The target is the PRY1-like protein, isoform X2, from Macrosiphini, possibly just one domain of it: MALNDLSQNWANELAKRDVASHRPNNAYGENIYTIKSTEQVTELGIKAVNSWYNEIKYFDFQGSNDDMAASTKAFHFTQVIWKDSSELGVGASKSSKSGKLYVVCNYDPHGNIRSQFKDQVLQPSAGVP

The starting binder is a 63-residue minibinder: MRVELTVAGRRYEVELRRVEPPSDEDFRELVLIIYVIHDILKRQPGLAPFSDVEVKRLHYRLQ

Modelled complex:
């Protein structure tokens, strides 16, 4: 199944319902972002991924796998950088009722597996050109 | 598909494999920038958060 089609179909459904919620029984990792904004679409794409990545502040790279699995506030971030999640689907849809944009990403294989955080979520090094 | 963008004042060229651009013009750039940022973060995660990103040229490899 194409991950893009799955992601787009869910984004369309969320925009129709005008509410953010995870796809029921989703076998893939899933990050959802919603915003009502008049900014250009490239800015909104940046905001979506930044919003997910900024949860890094809740992640303790020195913790155990159990500590990391309990830090659910960081789970958008950990899914974004999950080493083995090699496939990404992206969909986006705007609600005609509210004007809210819904961005849905699906990740295959899913991340956030309790026993694997230390192996899959690697501490970023400071990037210098 | 090849995408060019500027992130934090630096230019990147990213080749996206197994990605077809959406036909909907309104969201095409949004979807592509999200793909590109994920690809960059998987290779160089310390670059986030991204401030202003300008997608100056989109190159699609018609293969």
């Amino acid at each position: 199944m194409a991950l893009n089609d799955l992601s787009q179909n869910w984004a369309n459904e969320l925009a129709k319902r005008d509410v953010a919620s995870h796809r029921p029984n989703n076998a893939y990792g899933e990050n959802i972002y919603t915003i009502k904004s008049t900014e250009q679409v490239t800015e909104l794409g940046i905001k979506a991924v930044n919003s997910w990545y900024n949860e890094i502040k809740y992640f303790d790279f020195q913790g155990s796998n159990d500590d990391m699995a309990a830090s659910t506030k960081a789970f958008h971030f950990t899914q974004v950088i999950w080493k083995d999640s090699s496939e990404l689907g992206v969909g986006a849809s705007k609600s005609s009722k509210s004007g809210k944009l819904y961005v849905v990403c699906n990740y295959d294989p899913h991340g956030n597996i309790r026993s694997q955080f230390k192996d899959q979520v690697l501490q970023p090094s400071a990037g210098v050109p | 598909m090849r995408v060019e963008l500027t992130v934090a004042g630096r230019r990147y060229e990213v080749e996206l494999r197994r990605v077809e651009p959406p036909s909907d013009e309104d969201f095409r750039e949004l979807v592509l920038i999200i793909y590109v940022i994920h690809d960059i973060l998987k290779r160089q995660p310390g670059l986030a958060p991204f401030s202003d990103v300008e997608v100056k040229r989109l190159h699609y490899r018609l293969q």

The site spans the target's helix from V41 to I56, strand residues including L88, V90 and Y107, and the region around W82. The binder lays its first helix across this surface, and the following loop passes target Y53. Structures and outcomes alike come from computation, not measurement. Each candidate is built on the baseline, the best design so far, and compared with it.

We look first at P21L with L47P, and the predicted call is enhanced binding. Both are loop edits: position 21 makes no steady contact either way, and the new proline only grazes target G127. Nearby, binder P49 replaces A48 against target Y53, so a stiffer loop may help, though neither edit is isolated. This becomes the baseline.

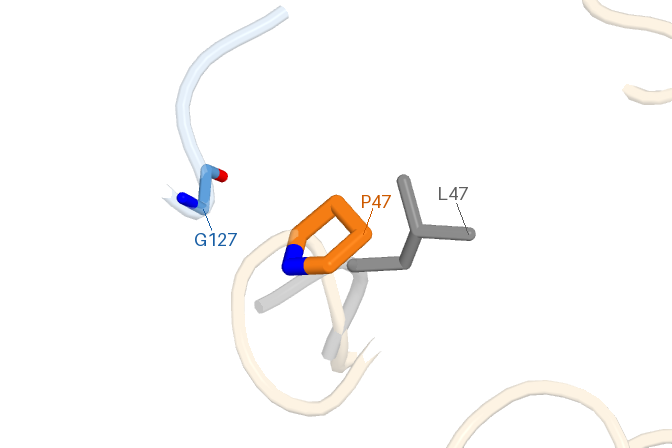
L47P near target G127, with the old side chain gray, the new one orange and target residues blue. Here and below, any dashes link polar atoms that lie close in one sampled model; the text counts only contacts that most of the models share.

Honestly, L58F looks like a wash in the prediction. The loop leucine rests on target I46, while phenylalanine finds no steady partner, suggesting that this contact is dispensable. The baseline stays.

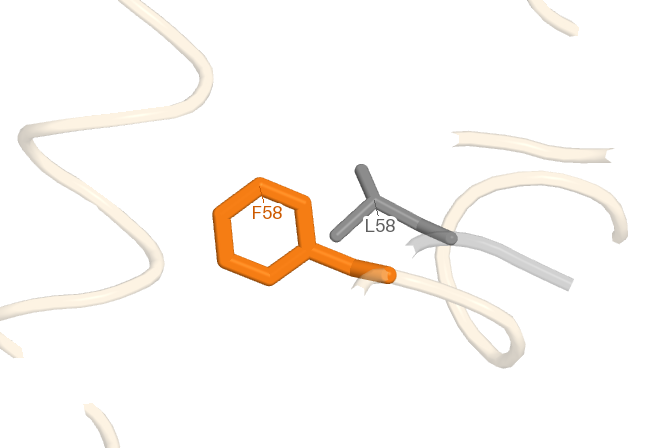
L58F, with the old binder laid onto the new pose and no target residue close enough to draw.

Introduced together, L30A, Q44E and G46L improve predicted binding. In the first helix, alanine keeps target V41 and L44 but gives up L101, while binder F27 gains target L44 and K94, perhaps because it has more room. In the loop, binder L46 packs against target Y53 and hydrogen-bonds to it through the backbone; position 44 has no steady contact before or after. The credit cannot be divided, and all three carry forward.

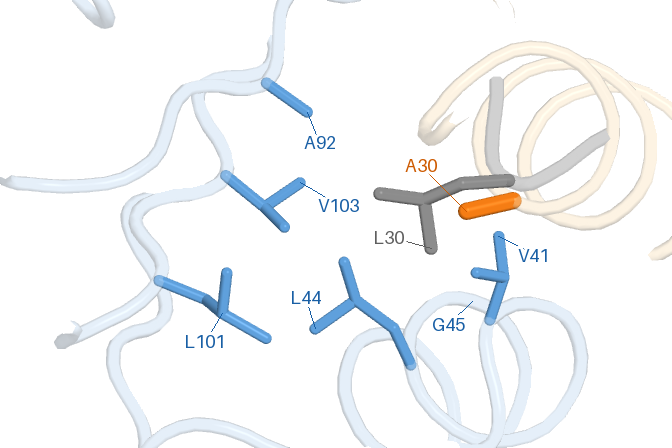
L30A among target V41, L44, G45, A92, L101 and V103.

For I33L, the predicted call is stronger binding. This helix position leaves target G45 and now just brushes T42, while binder P49 gains target N50 and Y53. The local contacts hardly explain the gain, although leucine generally suits a helix better than isoleucine. This is the new baseline.

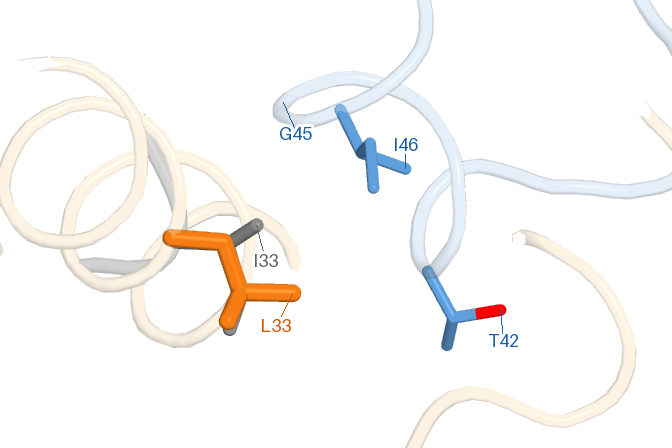
I33L beside target T42, G45 and I46.

The F27Y, L33E and K42M mutant looks like a big step backward in the model. Tyrosine loses target K94, and glutamate hydrogen-bonds to the backbone of target G45 and I46, bringing charge to a hydrophobic patch. Methionine cannot make lysine's hydrogen bonds to the backbone of target W82 and S85. Any of these helix edits could be costly, and none is kept.

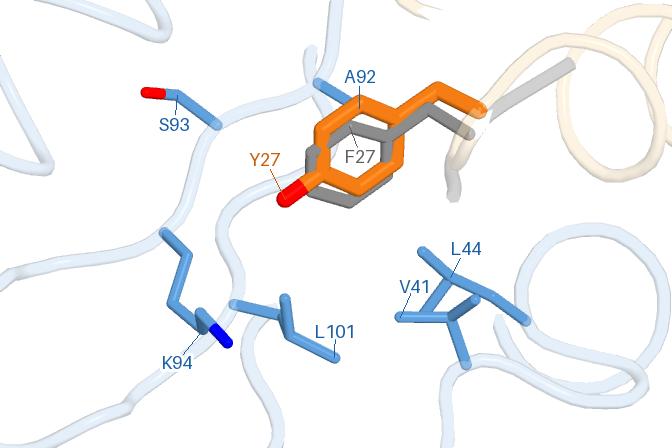
F27Y among target V41, L44, A92, S93, K94 and L101.

Together, F27R, F50Q and V55S severely impair predicted binding. The complex no longer settles into a reliable arrangement, so the new contacts cannot be read. All three swap hydrophobic side chains for polar ones, including those against target L101 and I46, which may be the trouble. They are dropped.

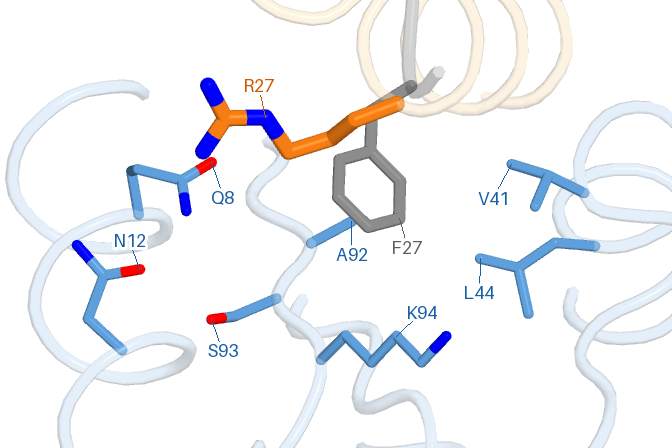
F27R with target Q8, N12, V41, L44, A92, S93 and K94.

With L41F, the predicted call is essentially no change. The ring keeps this helix position's contact with target Y53 and adds V49. There seems to be room for bulk but no reward for it, so leucine stays.

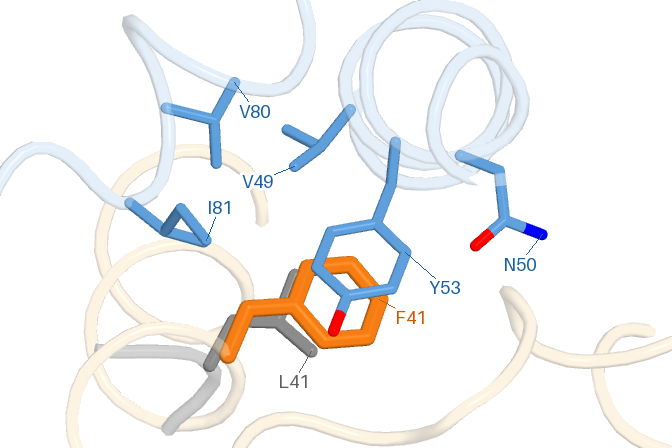
L41F beside target V49, N50, Y53, V80 and I81.

The E29Q and K56R pair looks like a step backward in the prediction. Glutamine loosens the first helix's contact with target T42, and arginine, in the second helix, loses lysine's faint touch on target E43. Such small changes do not clearly explain the loss. Neither is kept.

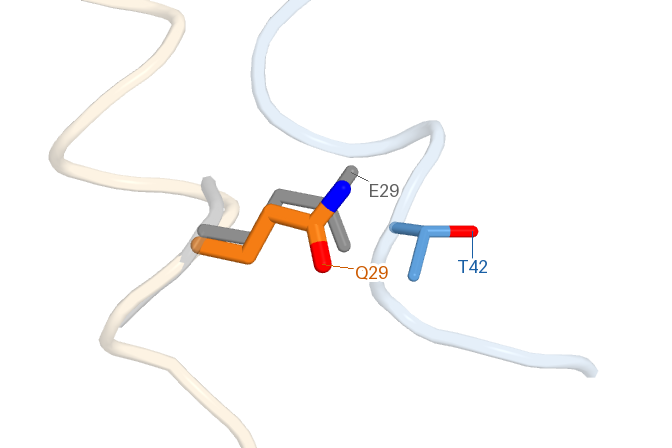
E29Q beside target T42.

On its own, Y35Q impairs predicted binding. From the first helix, tyrosine packs against target L88 and V90 and hydrogen-bonds to N4 and the L88 backbone. Glutamine only skims these residues, presumably lacking the reach and flat surface to do both jobs. Tyrosine stays.

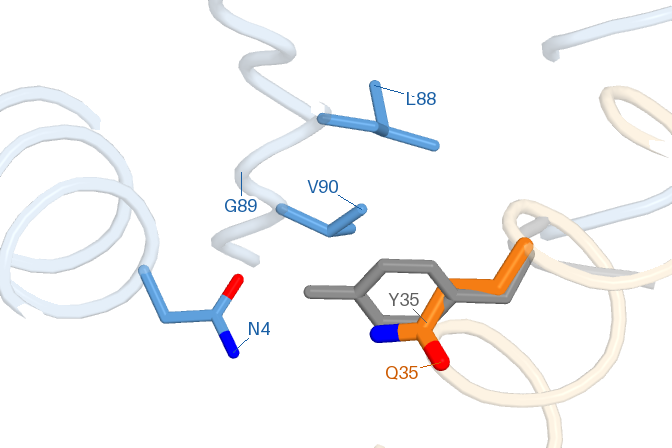
Y35Q with target N4, L88, G89 and V90.

For E20L with H38R, the predicted call is reduced binding. In the loop, leucine gains a backbone hydrogen bond to target N4. In the helix, histidine nestles among target W52, V80, L88 and Y107, hydrogen-bonding to Y107. Arginine bonds to the V80 and S85 backbone instead and loses W52. The pocket may prefer a compact ring, though the edits are not separated. Both are dropped.

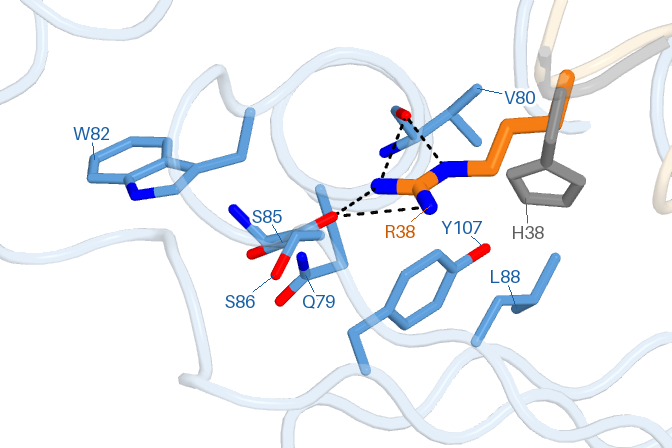
H38R among target Q79, V80, W82, S85, S86, L88 and Y107.

The H38P and K42N mutant looks far worse in the model, with no trustworthy bound arrangement. Proline probably disrupts the helix as well as removing the histidine ring, and asparagine may be too short to reach the target backbone at W82 and S85. The baseline holds.

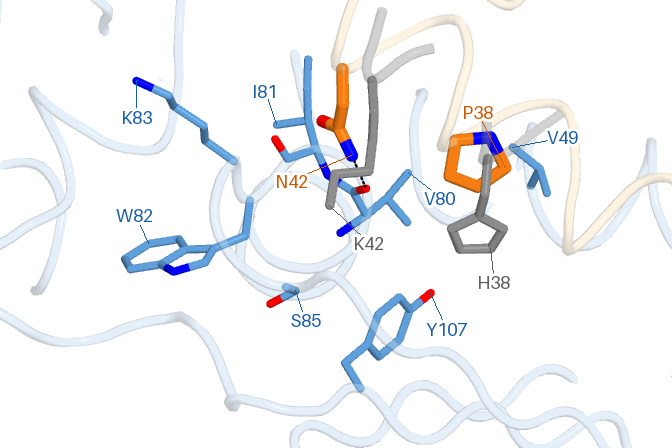
K42N and H38P with target V49, V80, I81, W82, K83, S85 and Y107.

Combined, E29M, L41F and F50M sharply impair predicted binding. Methionine at 29 leaves target T42 and grazes V41, while methionine at 50 keeps the loop's backbone hydrogen bond to target N50. Binder F41 again meets target V49 and Y53. Since L41F alone is neutral, suspicion falls on the methionines, though their contacts explain little. None carries forward.

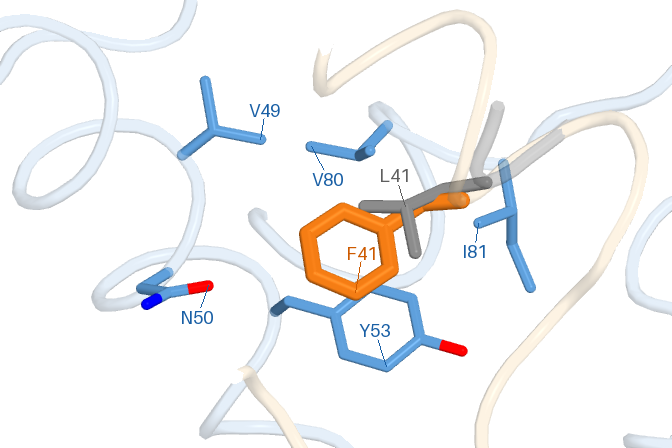
L41F with target V49, N50, Y53, V80 and I81.

For Y35L, L46R and P49R, the predicted call is much weaker binding. Leucine keeps the packing on target L88 and V90 but loses tyrosine's hydrogen bonds. Binder R46 gains contacts with target I81, L122 and P124, yet binder R49 abandons proline's seat on target N50, Y53 and N54. The losses apparently outweigh the gains, and the set is discarded.

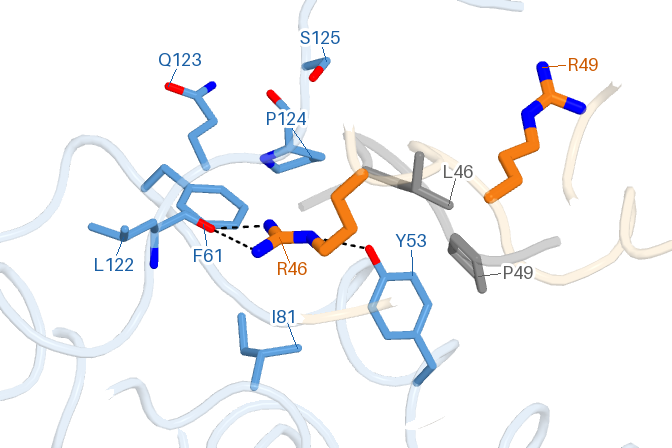
L46R and P49R, with the old binder laid onto the new pose, near target Y53, F61, I81, L122, Q123, P124 and S125.

I34A looks like a step backward in the prediction. Isoleucine extends from the helix to target G45, V49 and V90, and alanine no longer reaches V49. It probably leaves this hydrophobic hollow underfilled, so isoleucine stays.

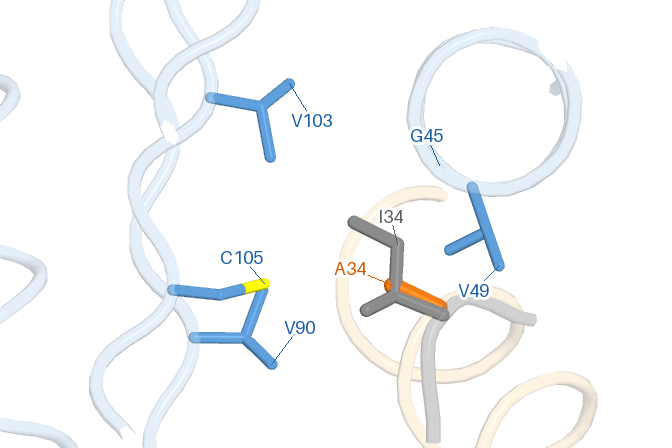
I34A among target G45, V49, V90, V103 and C105.

At the same position, I34M impairs predicted binding. Methionine keeps isoleucine's partners and adds target A48, W52 and V103, but binder Y35 loses its bond to the target L88 backbone. Taken with alanine, this suggests that fit matters more than reach. The edit is dropped.

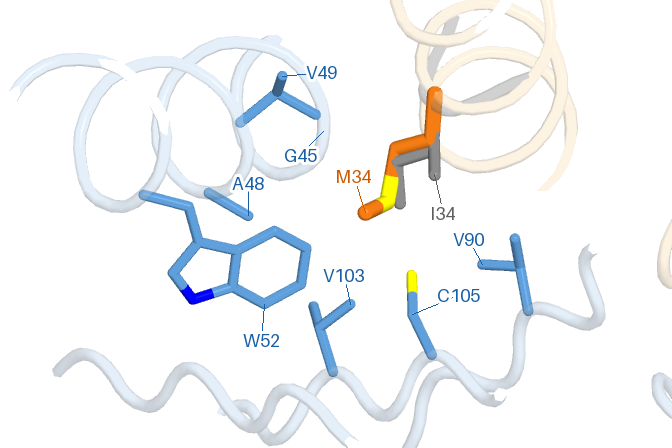
I34M among target G45, A48, V49, W52, V90, V103 and C105.

With F50L, the predicted call is greatly reduced binding. The loop's backbone hydrogen bond moves from target N50 to N54, and leucine packs against Y53, while binder P49 loses target N50 and Y53. Phenylalanine's only steady target contact is through its backbone, so its ring may serve to shape the loop. It stays.

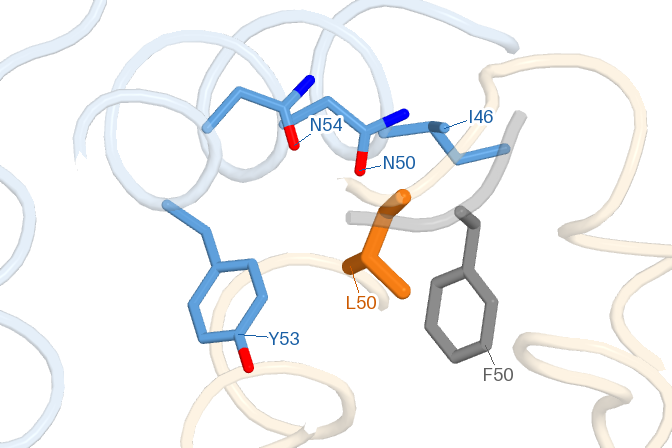
F50L beside target I46, N50, Y53 and N54.

Honestly, P47V looks like a loss in the model. Both loop residues pack against target P124, so the contacts offer no explanation; proline's restraint on the backbone may be what counts. Proline is retained.

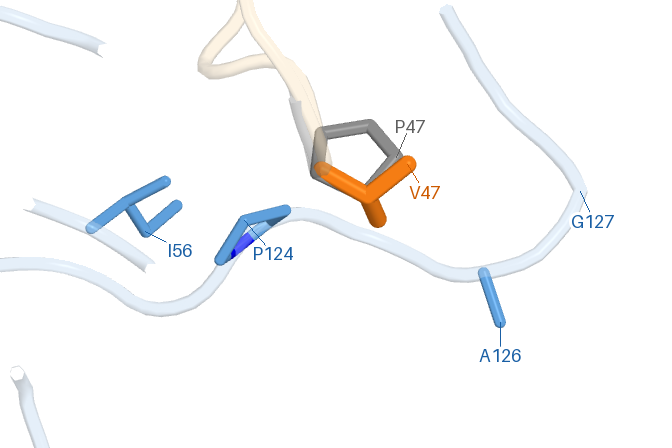
P47V with target I56, P124, A126 and G127.

In this binder, F50N badly impairs predicted binding. Asparagine loses the backbone bond to target N50 and merely brushes K57, and binder P49 again slips off target N50 and Y53. As with leucine, the loop seems to sit differently without the ring. The baseline is unchanged.

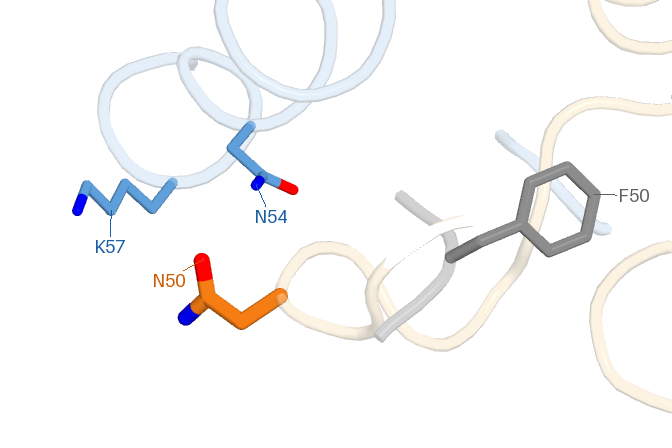
F50N, with the old binder laid onto the new pose, near target N54 and K57.

For I37L, the predicted call is no real effect. Either side chain packs from the helix against target V49, which appears to accept both shapes. Isoleucine stays.

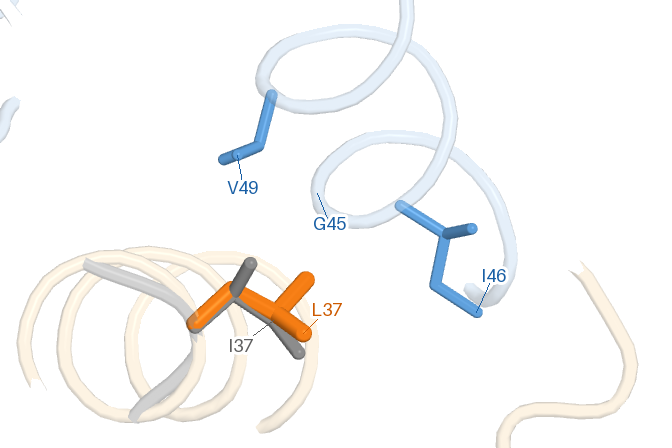
I37L beside target G45, I46 and V49.

The best design overall carries P21L, L30A, I33L, Q44E, G46L and L47P. It is predicted to bind far better than the start, with a confidently modelled interface: MRVELTVAGRRYEVELRRVELPSDEDFREAVLLIYVIHDILKREPLPAPFSDVEVKRLHYRLQ

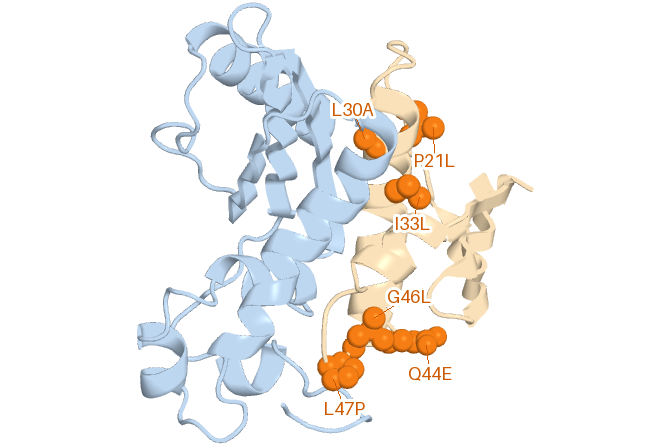
The whole final complex, with the target pale blue, the binder pale orange and side chains that differ from the start as orange spheres.

Against this target, the predictions favor a helix with well-fitted hydrophobic side chains and a few precisely placed polar groups. Binder position 34 prefers isoleucine against target G45, V49 and V90, and position 35 wants tyrosine's combination of packing and hydrogen bonds at target L88. Binder F27 against target L101, H38 in the pocket by target W52 and Y107, and K42 at the target's W82 and S85 backbone also look worth keeping, though they are changed only in combinations. Leucine is favored at binder 33, while 37, 41 and 58 each tolerate the hydrophobic substitute tried.

Around target N50, Y53 and P124, the predictions favor a firmly shaped binder loop, with proline at 47, phenylalanine at 50 and probably proline at 49. They argue against shrinking or lengthening binder I34, removing the rings at 35 and 50, putting proline within the helix, or adding charge to its hydrophobic face. Extra contacts alone are no promise of better predicted binding.